Editing an antibody Fv against a muconolactone isomerase domain protein

The target is a muconolactone isomerase domain-containing protein from a Saprospiraceae bacterium. Its site is a largely helical surface rich in charged side chains, many of them acidic, beside a strand bearing aromatic rings.

Target sequence: MPLQYLVTFSIPQPVNDTFTALIPQQRYRVDELMQSGKIMTYSLTKDMSSLYVVFQVSEIEQLDRLIESLPLSKYMKWNFQELLFHLSTVDLPAISLN

Starting Fv: VH: QVQLQQSDAELVKPGASVKISCKASGYTFQLLTLHWAKQKPEQGLEWIGYIIATLGLTKYNEKFKGKATLTADKSSSTAYMQLNSLTSEDSAVYFCKRNLLFHWGQGTTLTVSS VL: DIQMTQSPASLSVSVGETVTITCRASENTNEDVAWYQQKQGKSPQLLVYANYKLKDGVPSRFSGSGSGTQYSLKINSLQSEDFGSYYCQHIGTSPTTFGGGTRLEIK

Structure prediction before any mutation:
């Protein structure tokens, strides 16, 4: 049974050039994890201070490994909570128009 | 920089126990997962298990249940592996690593000799 | 549990040649495969993870590929520093397993 974790990252303010330079690599890695179903959602607050990510894993060890694989993770503090469920419009059936 | 420092080589007699340490330094995470592996010259690498040091949660390769016991001290970011009832088959280099992919410790050589 | 069958067990080759090492998994690993290089007396060093991603600092002559149950590490234009042992590892779910290793020797 898949496990779902909400991870809350705190982004240091102000961001520096080292952090900014890694944003393209971060976005690429996040896209890979979304395509493989390991990240369900990825949300940044408007003030750019907090990043919320829902991960889907088979065991909690995978969460640690996936977070470490994110280029920006070493520059952010984070905490996690296991979710009872995660439901979004992406998971709902849609009428096919093809 | 993340560093993993293992304890020094051990020479022990059959039947004894040994405790090998692995100290992680260079960052603090909510999860600190450390894996252990065994390598004999002729037998390659074997995964022993992991501990999530911040939670005390362990998982073992079935082959090593009863042989290895993984513990951790969260406050010092140090993991320990105790090996019991040592025989010559336990003579090997033992590695810790930060997680499955990255950062290996330097290895701890264990020699079990009468 | 997923078993990794690595081949060949050893290989004698010359500098400048191209080498391919393979690992077969007993089940689909969903591309969660890593490759390591180990020099004698040293810890293994990560070369490739997630099937094809090179660790920072690894030369581009190394590449990983494969899908399903079949995975390969390729070394183009072998250099003298590339001799040593190579291991694959399934890293998707516990227990994780290593391939039996490949000893790459100078001819």
């Amino acid at each position: 049974m898949p496990l779902q974790y909400l991870v809350t990252f705190s982004i240091p303010q102000p961001v520096n050039d080292t952090f900014t330079a890694l944003i393209p690599q971060q976005r690429y890695r996040v896209d890979e994890l979304m395509q493989s179903g390991k990240i369900m959602t990825y949300s940044l607050t408007k003030d750019m201070s907090s990043l919320y990510v829902v991960f889907q894993v088979s065991e909690i060890e995978q969460l640690d490994r996936l977070i470490e694989s994110l280029p920006l993770s070493k520059y952010m503090k984070w905490n996690f909570q296991e979710l009872l469920f995660h439901l979004s419009t992406v998971d709902l059936p849609a009428i096919s128009l093809n | 920089q993340v560093q993993l420092q293992q304890s020094d080589a051990e020479l022990v007699k059959p039947g004894a126990s040994v405790k090998i340490s692995c100290k992680a330094s260079g960052y603090t995470f909510q999860l600190l997962t450390l894996h252990w592996a065994k390598q004999k010259p002729e037998q390659g690498l074997e995964w022993i298990g992991y501990i999530i040091a911040t939670l005390g949660l362990t998982k073992y390769n079935e082959k090593f249940k009863g042989k290895a016991t993984l513990t951790a001290d969260k406050s010092s970011s140090t993991a320990y592996m105790q090996l019991n009832s040592l025989t010559s088959e336990d003579s090997a280099v033992y590695f810790c690593k930060r997680n499955l992919l990255f950062h290996w410790g330097q290895g701890t050589t264990l020699t079990v000799s009468s | 549990d997923i078993q990794m069958t690595q081949s060949p067990a050893s290989l004698s080759v010359s500098v400048g040649e191209t080498v391919t090492i393979t690992c077969r998994a007993s089940e689909n690993t969903n591309e969660d495969v890593a490759w390591y290089q180990q020099k004698q007396g040293k810890s293994p060093q990560l070369l490739v993870y997630a099937n094809y991603k090179l660790k920072d600092g690894v030369p581009s002559r190394f590449s990983g590929s494969g899908s399903g149950t079949q995975y390969s590490l390729k070394i183009n234009s072998l250099q003298s520093e590339d001799f040593g042992s190579y291991y694959c590892q399934h890293i998707g779910t516990s227990p994780t397993t290593f391939g039996g290793g490949t000893r790459l020797e100078i001819k």

None of these binders has been made or assayed, so all structures and binding effects are predictions. Binder residues are marked HC (heavy chain) or LC (light chain) and numbered sequentially along each chain. Each candidate is built from and compared with the incumbent, the best design so far.

1. HC Lys59Ile with HC Leu100Val is expected to be a much weaker binder than the starting Fv. HC Lys59 forms a salt bridge with target Glu59, while HC Leu100 only grazes target Glu61. The candidate cannot be placed reliably. Losing the charge pair is a plausible cause, though neither edit is isolated.

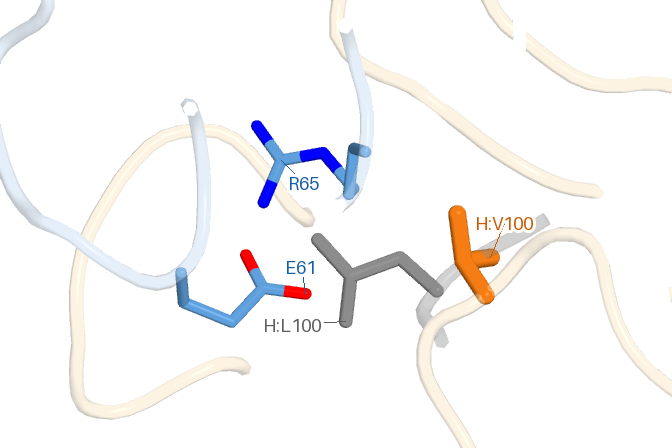
HC Leu100Val near target Glu61 and Arg65, with the old side chain gray, the new one orange and target residues blue. Here and below, any dashes link polar atoms that lie close in one sampled model; the text counts only contacts that most of the models share.

2. HC Leu31Phe, HC Arg98Lys, LC Asp32Trp and LC Lys53Leu make the Fv less likely to bind, by the model. In the incumbent, HC Leu31 lies against target Ile60, Asp64, Trp78 and Phe80, and HC Arg98 pairs with target Asp64 and Glu68. LC Asp32 and Lys53 pair with target Lys38 and Glu32, respectively. The new contacts are uncertain, but neither LC replacement can form a salt bridge.

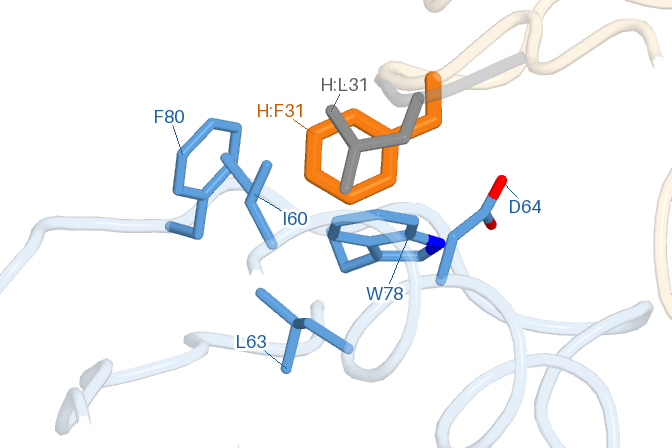
HC Leu31Phe among target Ile60, Leu63, Asp64, Trp78 and Phe80.

3. With HC Arg98Glu and LC Gly92Ala, the model finds binding far less likely. No dependable complex emerges. A carboxylate at HC 98 would probably repel target Asp64 and Glu68, which the arginine attracts. The alanine might also disturb the backbone hydrogen bond from LC Gly92 to target Arg65.

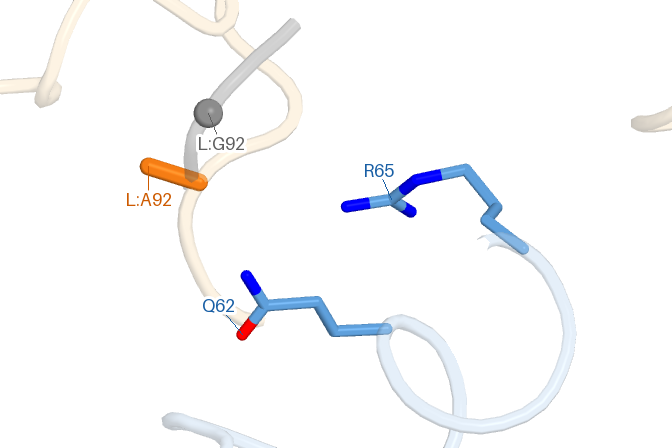
LC Gly92Ala beside target Gln62 and Arg65.

4. HC Tyr27Ser, Leu31Ile, Leu32Met and Phe102Ile leave predicted binding about the same, and the starting Fv stays. HC Ile31 keeps the leucine's contacts and adds target Leu63, suggesting that this patch accepts either aliphatic shape. The other three positions have little or no target contact before or after.

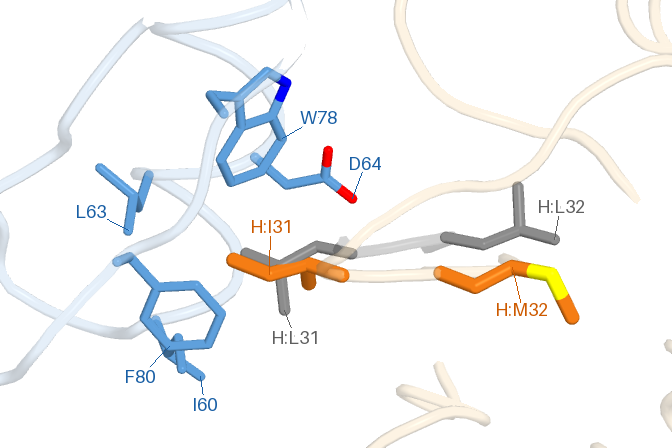
HC Leu31Ile and Leu32Met with target Ile60, Leu63, Asp64, Trp78 and Phe80.

5. HC Thr33Glu and Ile52Asn give what is expected to be a far weaker binder. HC Thr33, in CDR-H1, hydrogen-bonds to target Asp64 through both backbone and side chain, while HC Ile52 brushes target Ile60 and Glu61. The new arrangement is unresolved, but glutamate would plausibly bring like charges together.

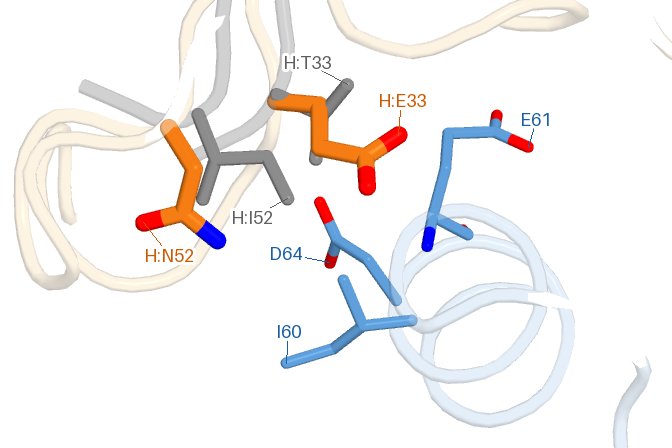
HC Thr33Glu and Ile52Asn in an overlay with target Ile60, Glu61 and Asp64.

6. The candidate carrying LC Asp32Lys and Tyr52Trp is much less likely to bind, by the model. It has no trustworthy placement. Charge reversal at LC 32 could turn attraction to target Lys38 into repulsion, and the second edit removes the tyrosine that hydrogen-bonds to target Glu32.

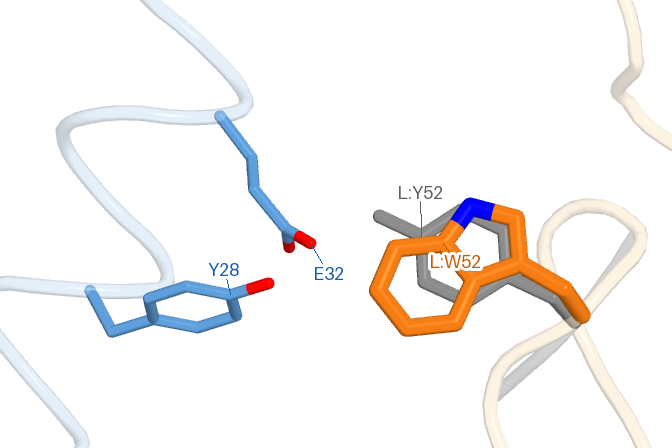
LC Tyr52Trp in an overlay with target Tyr28 and Glu32.

7. Combining HC Tyr50Phe, HC Asn99Leu, LC Asp32Ala and LC Tyr52Leu is expected to weaken binding greatly. The original residues make polar contacts with target Glu59, Glu68, Lys38 and Glu32, respectively. No clear binding mode is found, perhaps because every replacement strips a polar group from a charged partner.

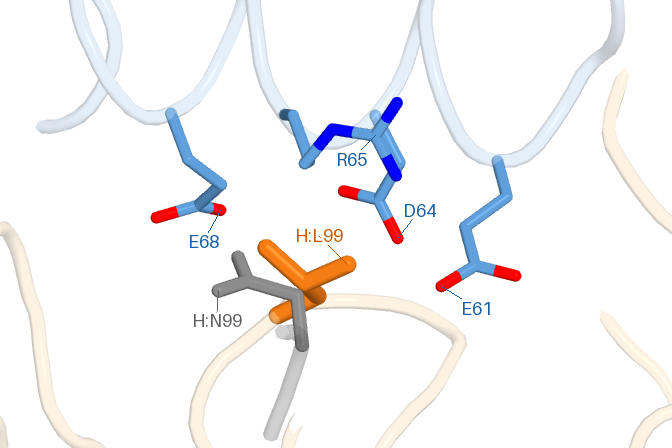
HC Asn99Leu amid target Glu61, Asp64, Arg65 and Glu68.

8. HC Phe29Ser with LC Ser94Tyr is expected to be a stronger binder and becomes the incumbent. HC 29 trades packing against target Trp78 for a hydrogen bond to target Asp64. In CDR-L3, LC Ser94's hydrogen bonds to target Glu59 give way to a tyrosine that rests against that residue and hydrogen-bonds to target Glu61. Its longer reach may suit this acidic pair, but either edit could supply the gain.

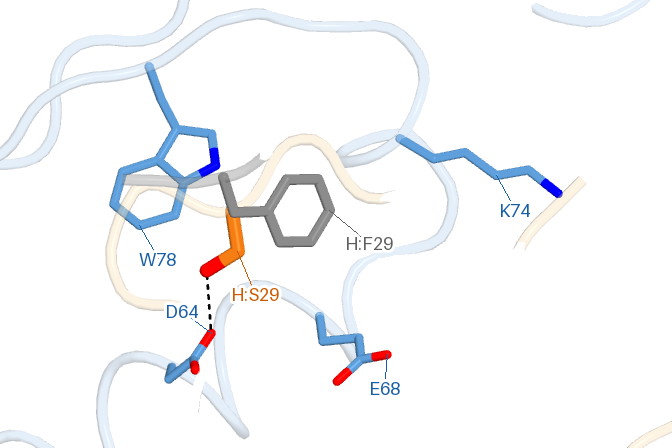
HC Phe29Ser with target Asp64, Glu68, Lys74 and Trp78.

9. Adding HC Gln30Pro, HC Thr33Val, HC Asn99Gly and LC Lys53Tyr makes binding more likely, by the model, and all four carry forward. LC Lys53 pairs with target Glu32 but sits near the like charge of target Arg29. Tyrosine instead lies against target Tyr28, Arg29 and Glu32 and hydrogen-bonds to the last, possibly relieving repulsion while adding surface. HC Pro30 preserves contact with target Trp78 and Phe80, HC Val33 swaps hydrogen bonds to target Asp64 for packing, and HC Gly99 gives up a hydrogen bond to target Glu68. Those bonds appear dispensable in this combination. Elsewhere, HC Leu55 reaches target Ile60, and LC Tyr49 gains a hydrogen bond to the backbone of target Ser69.

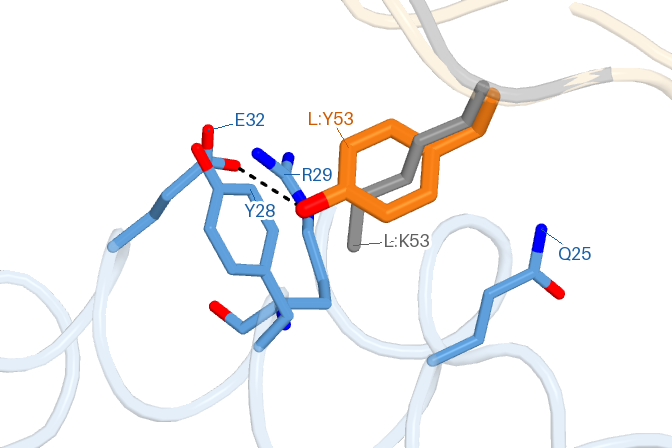
LC Lys53Tyr in an overlay with target Gln25, Tyr28, Arg29 and Glu32.

10. From HC Arg98Trp, HC Leu101Ile, HC Phe102Pro and LC Tyr49Ser, a much weaker binder is expected. HC 98 loses its salt bridge to target Asp64, HC 102 no longer rests on target Glu68, and framework position LC 49 lets go of target Ser69. HC 101 remains marginal. The replacements offer little in return, so the losses probably add up.

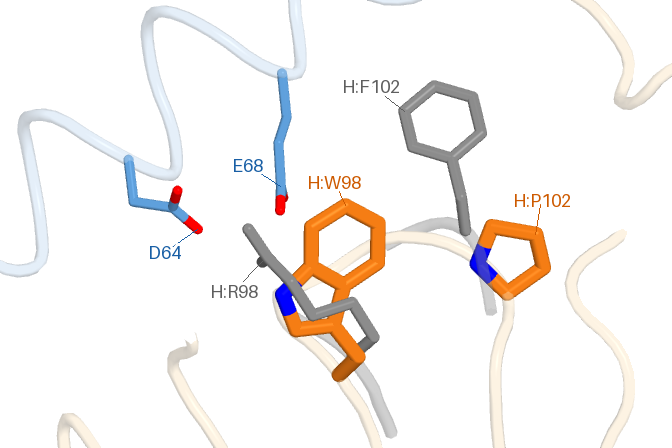
HC Arg98Trp and Phe102Pro near target Asp64 and Glu68.

11. HC Tyr50Asn plus LC Asp32Tyr is far less likely to bind, by the model. HC Tyr50, in CDR-H2, hydrogen-bonds to target Glu59 and leans on target Glu61, whereas LC Asp32 only skims target Lys38 in this incumbent. The candidate's geometry is uncertain, but asparagine may be too short to serve both glutamates.

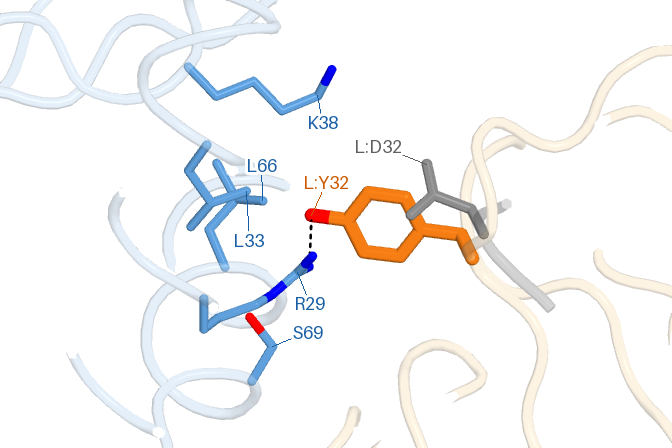
LC Asp32Tyr with target Arg29, Leu33, Lys38, Leu66 and Ser69.

12. HC Tyr50Gly and LC Asp32Val yield a candidate expected to bind much more weakly. It finds no convincing fit. Glycine removes both ring and hydroxyl from beside target Glu59 and Glu61, which again suggests a role for the tyrosine, although losing LC Asp32 could matter too.

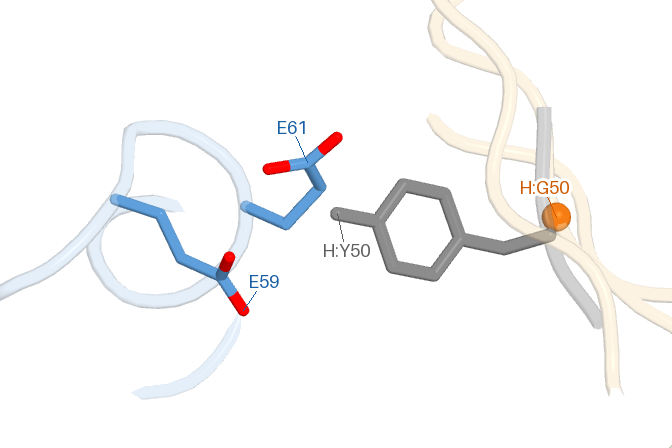
HC Tyr50Gly beside target Glu59 and Glu61.

13. With HC Leu101Lys and LC Tyr52Lys, the Fv is expected to be a stronger binder and takes over as incumbent. The old residues only graze target Glu68 and Glu32, respectively. HC Lys101 now lies along target Glu68 and hydrogen-bonds to its backbone, while LC Lys52 forms a salt bridge with target Glu32. Long, positive side chains seem to suit these acidic spots, though their contributions cannot be separated.

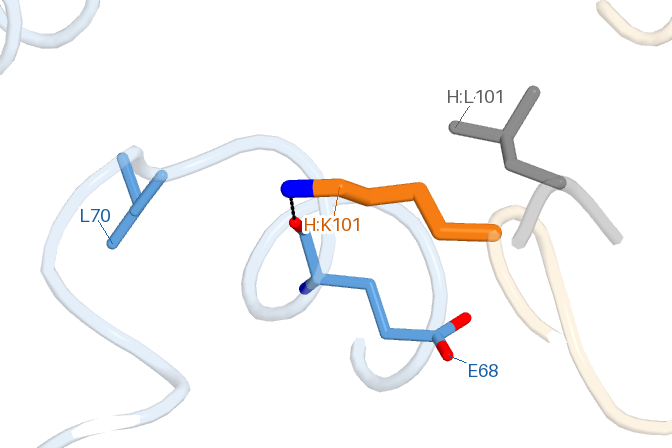
HC Leu101Lys near target Glu68 and Leu70.

14. LC Lys52Phe and Tyr53Glu make binding far less likely, by the model. Neither new CDR-L2 residue holds a steady contact, so the salt bridge and hydrogen bond to target Glu32 disappear, along with packing against target Tyr28 and Arg29. The new glutamate may also be repelled by target Glu32.

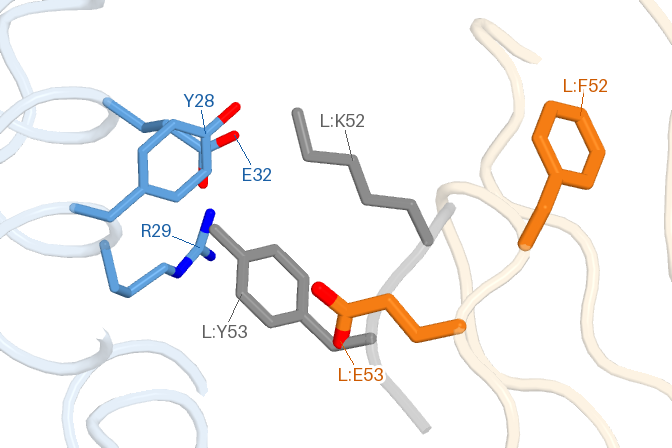
LC Lys52Phe and Tyr53Glu with target Tyr28, Arg29 and Glu32.

15. The candidate with HC Phe102Tyr and LC Gly92Ser is about as likely to bind as the incumbent, by the model, and is not kept. Either ring at HC 102 rests on target Glu68, and either residue at LC 92 merely brushes target Gln62. The added hydroxyls apparently find no useful partner.

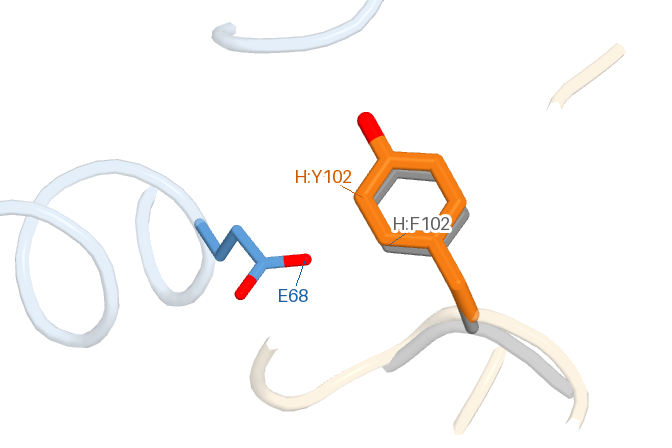
HC Phe102Tyr beside target Glu68.

16. HC Ser29Trp with Pro30Asp is expected to be a far weaker binder. HC Trp29 makes fuller contact with target Trp78 than serine does, but HC Asp30 loses the proline's contact with that ring and keeps only target Phe80. HC Ile52 also stops packing against target Glu61. A charge beside the aromatic patch may be costly, as may the added bulk.

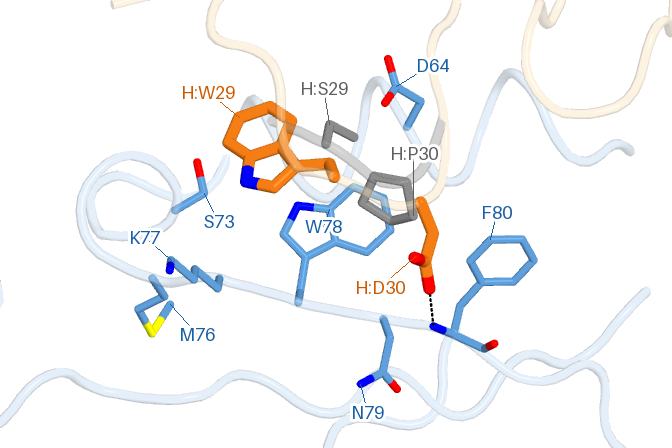
HC Ser29Trp and Pro30Asp with target residues including Asp64, Trp78 and Phe80.

Candidate 13 is the best design overall and is far more likely to bind than the starting Fv, by the model, with a confidently predicted interface. It carries HC Phe29Ser, Gln30Pro, Thr33Val, Asn99Gly and Leu101Lys, plus LC Tyr52Lys, Lys53Tyr and Ser94Tyr.

Final Fv: VH: QVQLQQSDAELVKPGASVKISCKASGYTSPLLVLHWAKQKPEQGLEWIGYIIATLGLTKYNEKFKGKATLTADKSSSTAYMQLNSLTSEDSAVYFCKRGLKFHWGQGTTLTVSS VL: DIQMTQSPASLSVSVGETVTITCRASENTNEDVAWYQQKQGKSPQLLVYANKYLKDGVPSRFSGSGSGTQYSLKINSLQSEDFGSYYCQHIGTYPTTFGGGTRLEIK

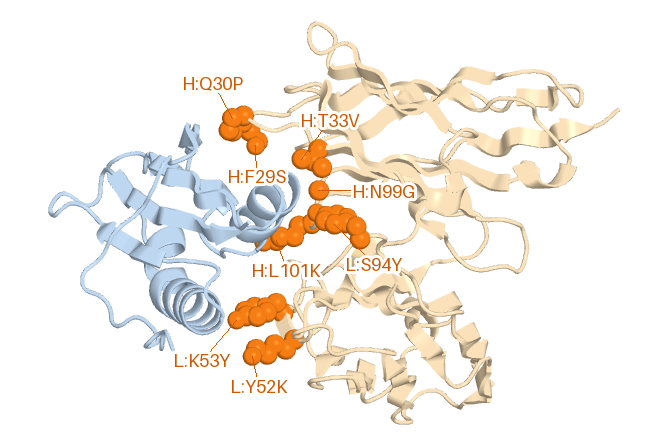
The final complex, with the target pale blue, the binder pale orange and side chains that differ from the start as orange spheres.

Because every candidate combines edits, preferences at single positions are inferences. The predictions favor positive side chains facing the target's acids: HC Lys59 at target Glu59, HC Arg98 and Lys101 around target Glu68, and LC Lys52 at target Glu32. They favor tyrosines that both pack and hydrogen-bond, with HC 50 and LC 94 at target Glu59 and Glu61, and LC 53 at target Tyr28, Arg29 and Glu32. Modest nonpolar residues at HC 30, 31 and 33 suit the surface spanning target Ile60, Asp64, Trp78 and Phe80. LC Asp32 complements target Lys38, and the unedited HC His35 and LC Ile91 backbone hydrogen-bond to target Glu61 and Arg65, respectively.

The predictions argue against acids at HC 30, HC 33, HC 98 or LC 53, and against replacing HC Tyr50, HC Lys59, HC Arg98 or LC Asp32. Conservative swaps at HC 31 (isoleucine) and HC 102 (tyrosine) appear tolerated but bring no predicted gain.